# Varying a minibinder against Smal_0052

The target was the UPF0502 protein Smal_0052 from Stenotrophomonas maltophilia.

Target sequence: MTDSTQTPDIPLLDAVQARLLGCLVEKEATTPDTYPLTVNAAQSAANQKTAREPVMNIDAGGVQHALRQLETLGLARQHFSSRADRYEHRLQAALDLTRQQTVLLAQLLLRGPQTLGELVTRSERLHRFADADEARHAIERLQQRALLVVLPRASGQREDRYMHLLCGEVDGAALAAKYASSGGGSEAADPGLAERVAQLEAAVAELQAQLAELRG

Starting minibinder: MSEIRREILENIPRDLRFGFILAYRRYRRRGPRASEEDRRIFERIRRAARDPREFERALRRFLRQ

The predicted pose of the binder on its target:
């Protein structure tokens, strides 16, 4: 085992940075009227109880710090404004990605390891893939670029899971074992229902925002 | 962030920094078998650095640690 102090590594993203980057990509696509995000909006997005695995509770200072670190890395950009700091993602530009690749990485940043089917279903509000083959092609391109990896299947699993490498190398065996024992976020308890609830909540939020604009 | 890491990254345009970090980590892991693509990424970044000589010196010091 090589001591990292003898062969220095440049650290990649930590968990909070990864969560926030995924949130910026998601909200650009799903709630453009509130994008770019203020620190408070980013905090709410990062701490959502749905569409996030794990659920986090990051305070505003931690969010601000992570957003500034993303900006230092060229993955976010602060908008100059006299009222509030607002942040937009630069993931697609920074890594020269297609829209499809950007959305797939964002889903992996928000929820961790996922199957192809889960990625396609969960991405519908961000980018509607024409079919699973379109998503598979994008995954293969990301693999060729070493931006994600296929995890080894755990006993009883029928589908491969993918994980991003933006936080560094992954212990594929440890992650695979976690999903074998925990049900892995691919719970069969009607994932279509959970996504329909999320879509309805987003629609309600949009209607509430439109109403506020009319009354303001 | 270590002083050497900061010194290297400040020589790289902000938009290219994360791509550099990814390519560097792949290079460290693969060593002499680094792909042609990784080498092309490094060359693009080196040409875009503010001071290519200083970038290369800083990188060599970093790798010797």
């Amino acid at each position: 085992m090589t001591d990292s102090t003898q062969t220095p590594d440049i650290p990649l993203l930590d968990a909070v940075q990864a969560r926030l980057l995924g949130c910026l990509v998601e909200k650009e696509a799903t709630t453009p009227d509130t994008y770019p995000l203020t620190v408070n909006a980013a905090q709410s997005a990062a701490n959502q109880k749905t569409a996030r695995e794990p659920v986090m509770n990051i305070d505003a200072g931690g969010v601000q710090h992570a957003l500034r670190q993303l900006e230092t890395l060229g993955l976010a950009r602060q908008h100059f404004s006299s009222r509030a700091d607002r942040y937009e993602h630069r993931l697609q530009a920074a890594l020269d990605l297609t829209r499809q690749q950007t959305v797939l990485l964002a889903q992996l940043l928000l929820r961790g390891p996922q199957t192809l089917g889960e990625l396609v279903t969960r991405s519908e509000r961000l980018h509607r893939f024409a079919d699973a083959d379109e998503a598979r092609h994008a995954i293969e391109r990301l693999q060729q670029r070493a931006l994600l990896v296929v995890l080894p299947r755990a006993s009883g699993q029928r589908e491969d899971r993918y994980m991003h490498l933006l936080c560094g190398e992954v212990d594929g065996a440890a992650l695979a074992a976690k999903y074998a024992s925990s049900g892995g976020g691919s719970e069969a308890a009607d994932p279509g229902l959970a996504e329909r609830v999320a879509q309805l909540e987003a629609a309600v939020a949009e209607l509430q925002a439109q109403l506020a604009e009319l009354r303001g | 962030m270590s002083e050497i890491r900061r010194e290297i990254l400040e020589n790289i345009p902000r938009d290219l920094r994360f791509g550099f970090i990814l390519a560097y980590r792949r290079y460290r892991r693969r060593g002499p078998r680094a792909s042609e693509e990784d080498r092309r990424i490094f060359e693009r970044i080196r040409r875009a650095a503010r001071d290519p000589r200083e970038f290369e010196r800083a990188l060599r010091r970093f790798l010797r640690q």

All structures and outcomes described here were computed predictions, unverified by measurement.

## 1. F62L

According to the structural model, F62L increased binding. On the binder's fourth helix, phenylalanine had rested against target I10, which the smaller leucine only grazed. The pose shifted: binder R5 settled against target D9, while binder R28 lost its hydrogen bond to target T7. The benefit may have come from this repositioning. The variant became the incumbent, the design to beat.

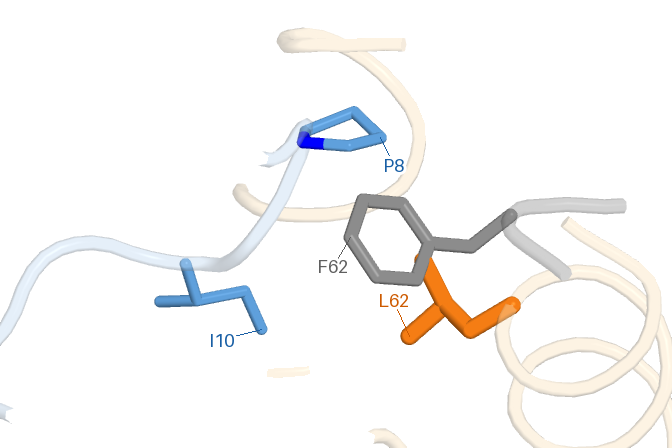
F62L beside target P8 and I10, with the old side chain gray, the new one orange and target residues blue. In every panel, a dashed line is a polar contact in that particular model; the text follows the consensus of the predictions, so the two can differ.

## 2. R14P

The R14P variant's affinity was estimated to be lower than the incumbent's. Arginine, on helix 2, had lain against target T72 and G74, whereas proline only skimmed that area. Binder R25 also lost its hydrogen bond to the target's I10 backbone, suggesting effects beyond the mutated site. The incumbent stayed.

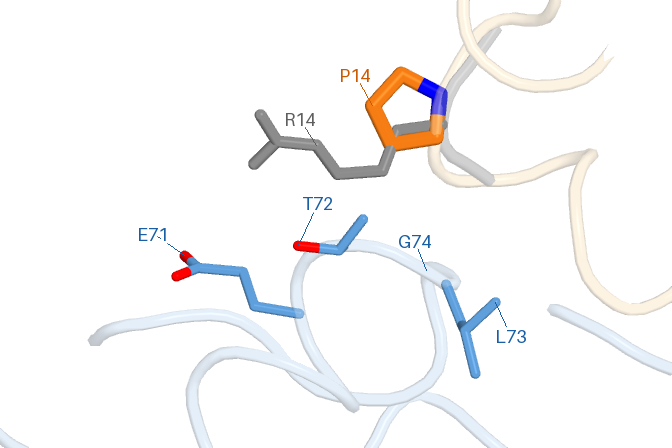
R14P with target E71, T72, L73 and G74.

## 3. R5L, R14P, D15E and R29E

Together, R5L, R14P, D15E and R29E were predicted to outperform the incumbent. On helix 1, R5 had hydrogen-bonded to the backbone of target P8 and D9; leucine instead met target P11, a good nonpolar match. Binder M1 and I21 gathered on that proline too.

Binder P14 and E15 made only glancing contact, and R29E replaced a salt bridge to target E169 with neighboring negative charges. The cluster around P11 plausibly outweighed that cost, though no mutation could be credited alone. All four were carried forward.

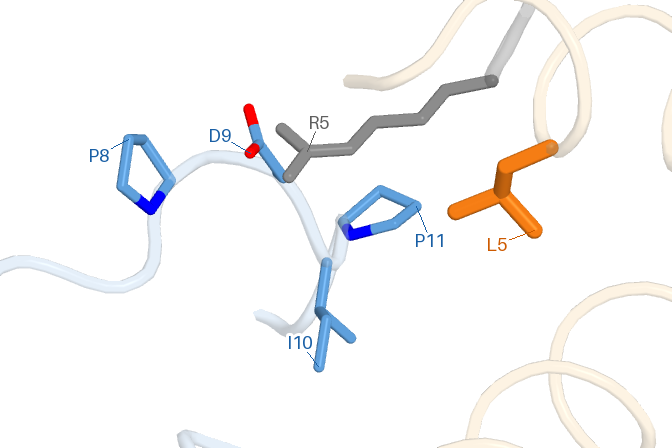
R5L with target P8, D9, I10 and P11.

## 4. I8V, G19K, E29A and R40E

The computed verdict on I8V, G19K, E29A and R40E was greatly reduced binding. Binder K19 gained a salt bridge to target D96, A29 removed the like-charge pairing, and positions 8 and 40 made no lasting target contact. However, binder F18 lost touch with target L12, which may have mattered more. The set was dropped.

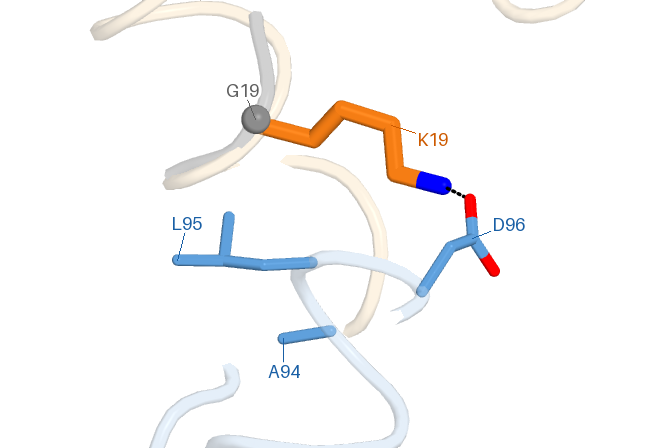
G19K with target A94, L95 and D96.

## 5. R26N

In the model, R26N left binding essentially unaffected. Asparagine on helix 2 kept arginine's hydrogen bond to the target's R145 backbone but gave up contact with A146, suggesting that a shorter polar side chain sufficed. The incumbent kept R26.

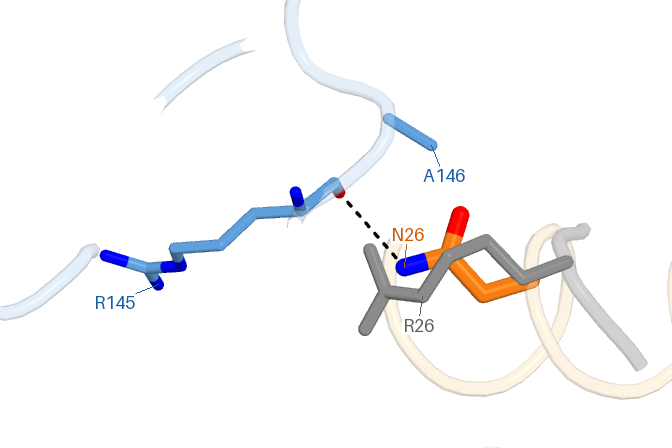
R26N beside target R145 and A146.

## 6. S2N, F18Y, R25W and R26V

With S2N, F18Y, R25W and R26V, estimated affinity fell far below the incumbent's. Binder F18 had nestled among target leucines, while R25 and R26 had hydrogen-bonded to the target backbone. Adding a hydroxyl to the ring and replacing both arginines could have disrupted these interactions, but the variant could not be placed reliably and was discarded.

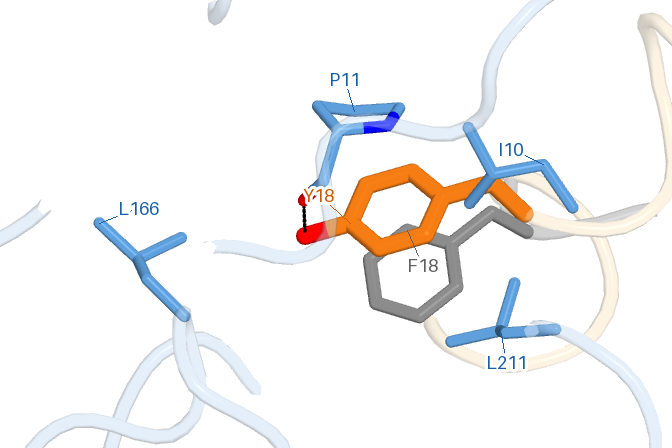
F18Y, with the old binder laid onto the new pose, near target I10, P11, L166 and L211.

## 7. Y24F, E29R, R30N and E36R

The combination of Y24F, E29R, R30N and E36R underperformed the incumbent in the prediction. Binder F24 preserved tyrosine's contact with target I10, R29 only brushed target E169, and binder N30 and R36 had no stable target partner. Binder R25 lost its hydrogen bond to the target's L165 backbone, a possible cause. None was kept.

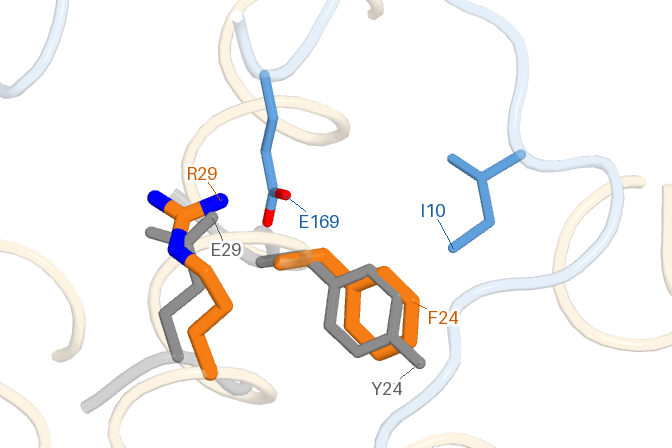
Y24F and E29R with target I10 and E169.

## 8. M1L

For M1L, the predicted verdict was roughly unchanged binding. The binder's first residue extended its reach from target P11 alone to the stretch from P8 to P11. Broader contact with this loop brought no evident advantage, and M1 stayed.

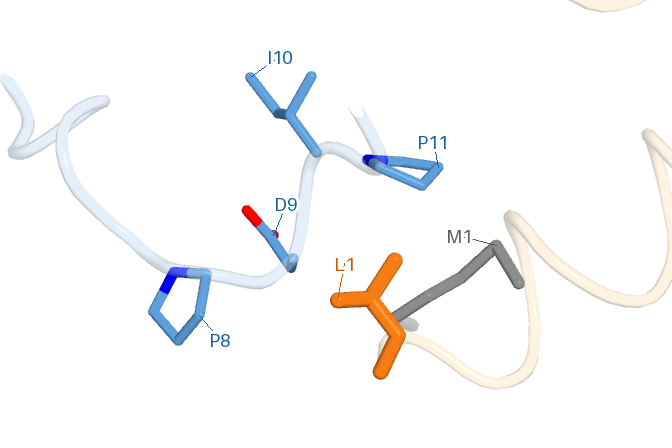
M1L alongside target P8, D9, I10 and P11.

## 9. F18K

According to the model, F18K sharply decreased binding. The helix 2 phenylalanine had occupied a hydrophobic patch formed by target L12, L13, L75, L95 and L166. With lysine, no dependable pose emerged, probably because burying a charge among leucines is costly. F18 was retained.

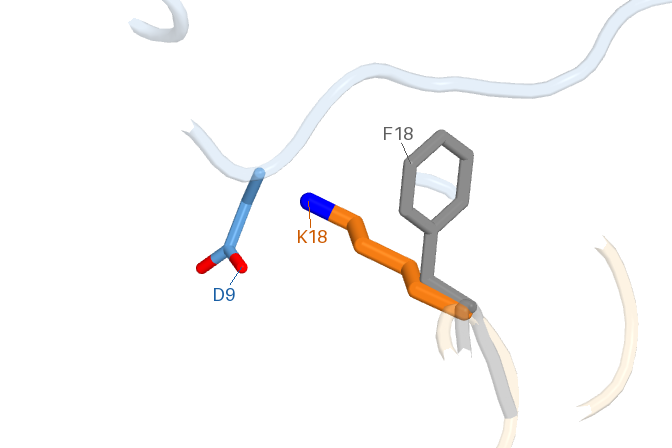
F18K near target D9, with the old binder overlaid on the new pose.

## 10. P32G

The P32G variant's affinity was estimated to be slightly higher than the incumbent's. Neither residue in this binder loop steadily engaged the target, and binder F18 lost a backbone hydrogen bond to target L73. Glycine may have relaxed the loop, but the contacts did not explain the gain. This became the incumbent.

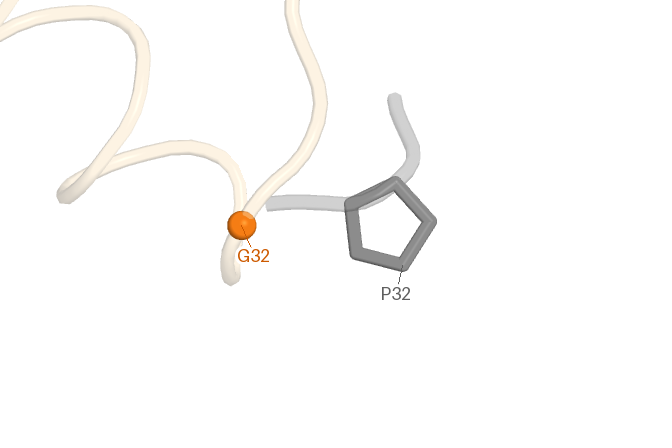
P32G, with the old binder overlaid on the new pose and no target residue close enough to draw.

## 11. R30A

R30A roughly matched the incumbent in predicted binding. Neither arginine nor alanine at this helix 2 position held on to the target, so trimming the side chain apparently cost little. It was not adopted.

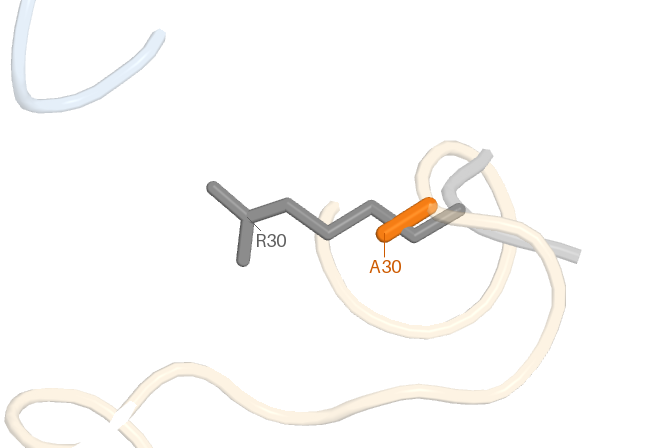
R30A, with no target residue near enough to show.

## 12. G19K

The modelled verdict on G19K alone was little change in binding. Where glycine on helix 2 had grazed target L95, lysine formed a salt bridge with target D96 and a hydrogen bond to the A94 backbone. The cost of shedding water may have offset these gains. G19 stayed, though lysine alone now seemed an unlikely explanation for step 4.

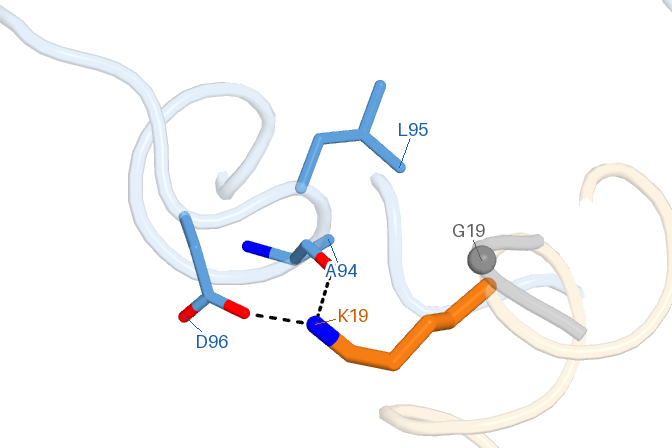
G19K beside target A94, L95 and D96.

## 13. L5Y

The model indicated that L5Y greatly decreased binding. Tyrosine still reached target P11, but binder I21 lost that contact, F18 parted from target L12, and binder R25 lost its hydrogen bond to target L165. The larger ring seemingly displaced neighboring contacts, and leucine remained.

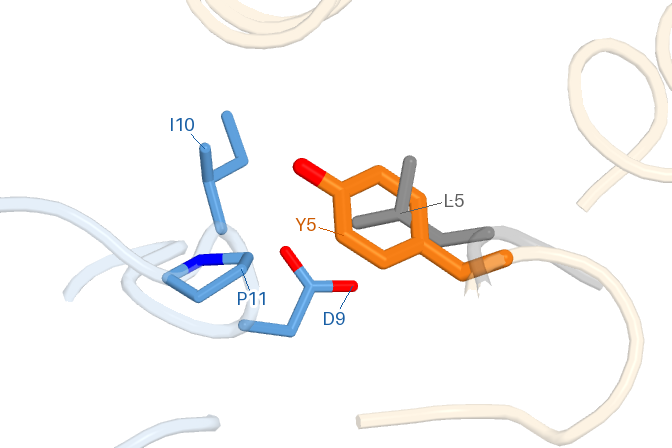
L5Y with target D9, I10 and P11.

## 14. E29R

Estimated affinity for E29R was close to the incumbent's. Arginine on helix 2 turned the like-charge pairing with target E169 back into a salt bridge, while binder R25 lost some contact with target L165. Either the changes cancelled or this charge pair mattered little. E29 stayed.

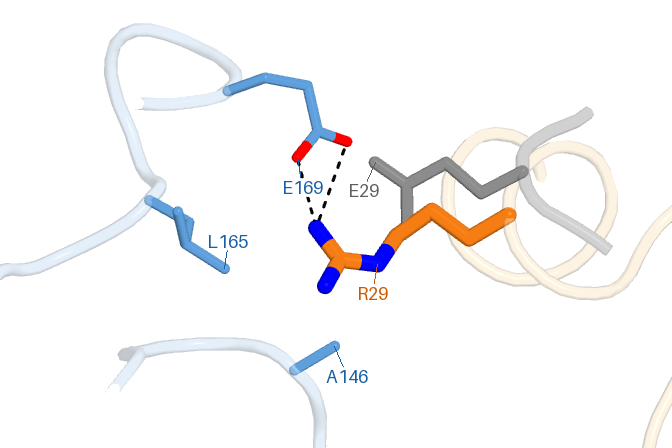
E29R with target A146, L165 and E169.

## 15. R28M

R28M was predicted to perform about as well as the incumbent. Methionine on helix 2 gave up arginine's contact with target I10, while binder E37 gained a salt bridge to target R145, perhaps in compensation. The incumbent was unchanged.

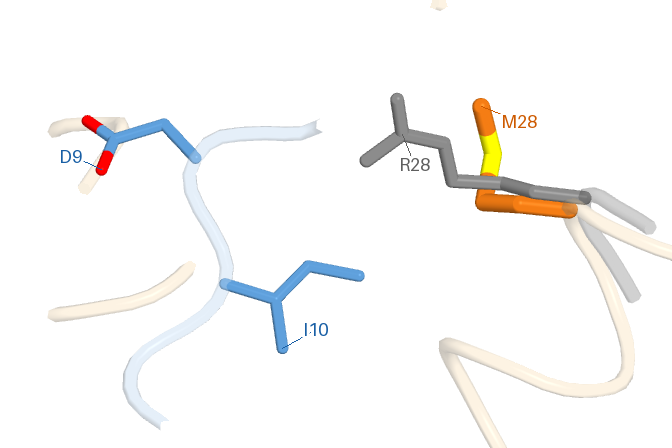
R28M near target D9 and I10.

## 16. L22Q, R25D, E29H and E37W

The computed verdict on L22Q, R25D, E29H and E37W was much weaker binding. Binder L22 had leaned on target L95, and binder R25 had hydrogen-bonded to the backbone of target A146 and L165. Glutamine is more polar than leucine, and aspartate cannot donate those bonds. Without a trustworthy pose, the cause remained uncertain. The set was rejected.

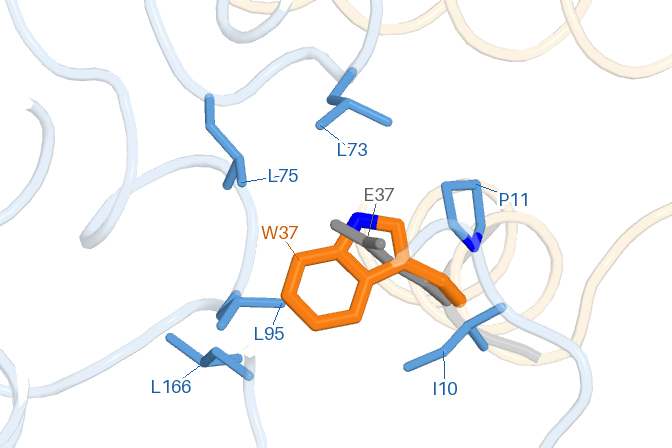
E37W, with the old binder overlaid on the new pose, amid target I10, P11, L73, L75, L95 and L166.

## 17. I21Y

In the structural model, I21Y decreased binding substantially. Isoleucine on helix 2 had touched target P11; tyrosine also reached I10 and L73. Yet binder M1 and L5 came off P11, and binder R17 lost its hydrogen bond to the target's T72 backbone. Crowding was again a plausible cause, and I21 was kept.

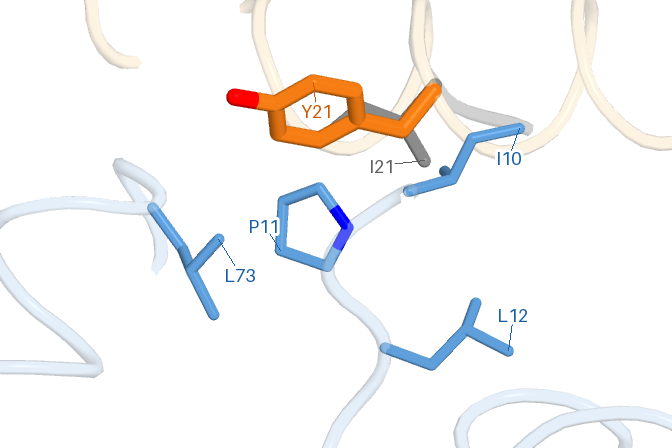
I21Y with target I10, P11, L12 and L73.

## 18. L5E, L9Q, Y24F and E36R

The variant carrying L5E, L9Q, Y24F and E36R had lower estimated affinity than the incumbent. Binder E5 put a charge against nonpolar target P11, Q9 reached target T72, and F24 stayed on target I10. Binder M1 and R25 lost their respective contacts with target P11 and L165. A more polar helix 1 may have hurt, but Y24F and E36R also featured in step 7's decline. The incumbent stood.

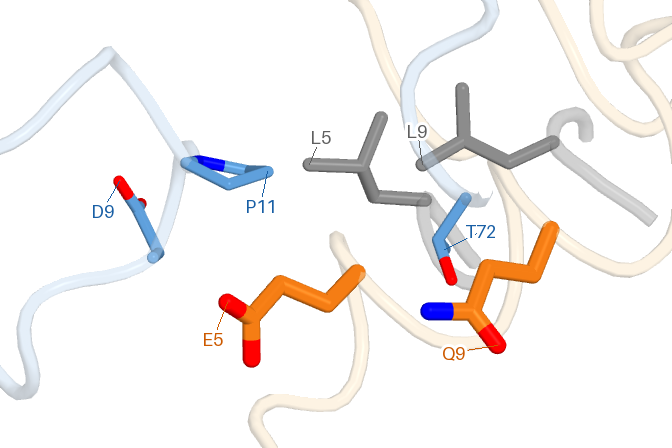
L5E and L9Q near target D9, P11 and T72, with the old binder overlaid on the new pose.

## 19. R25Y

R25Y fell far short of the incumbent in predicted binding. Arginine's hydrogen bonds to the backbone of target A146 and L165 disappeared, and the binder adopted a different pose, with tyrosine against target D96 and R145. Tyrosine presumably could not reproduce arginine's bridging of separate backbone sites. It was not kept.

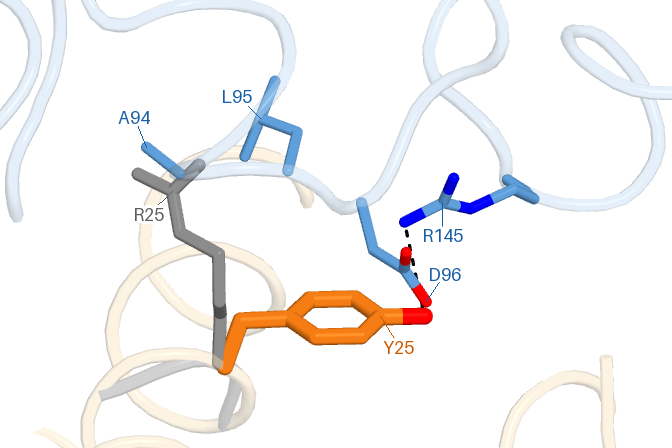
R25Y near target A94, L95, D96 and R145, with the old binder overlaid on the new pose.

## What the predictions favored

The best design came from step 10 and carried R5L, R14P, D15E, R29E, P32G and F62L. It was predicted to bind far better than the start, with a confidently modelled interface.

Final sequence: MSEILREILENIPPELRFGFILAYRRYRERGGRASEEDRRIFERIRRAARDPREFERALRRLLRQ

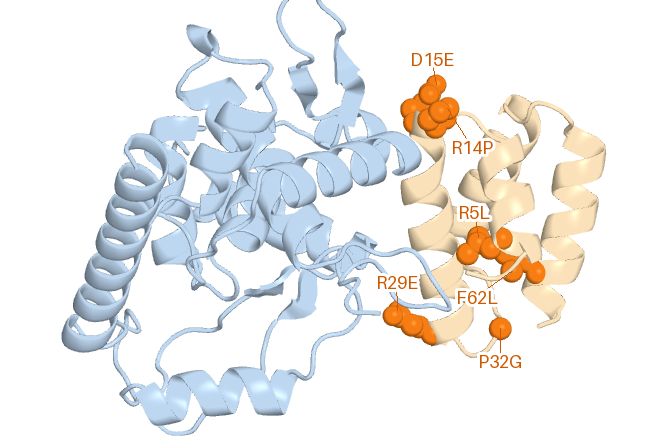
The final complex, with the target pale blue, the binder pale orange and side chains that differ from the start as orange spheres.

The predictions favored an interface carried by binder helix 2, with phenylalanine at 18 in the target's leucine patch and nonpolar L22 beside it. Around target P11, they favored moderately sized aliphatic side chains at binder positions 5 and 21, with Y24 resting on neighboring target I10. Hydrogen-bond donors at binder positions 17, 25 and 26 engaged the target backbone; arginine was preferred at 25, while asparagine also served at 26.

The changes to avoid, on these predictions, were lysine at binder position 18 and tyrosine at 5, 21 or 25. Salt bridges from positions 19 and 29 offered no clear benefit. Preserving the hydrophobic fit and the backbone hydrogen bonds from R25 appeared to matter more than adding contacts.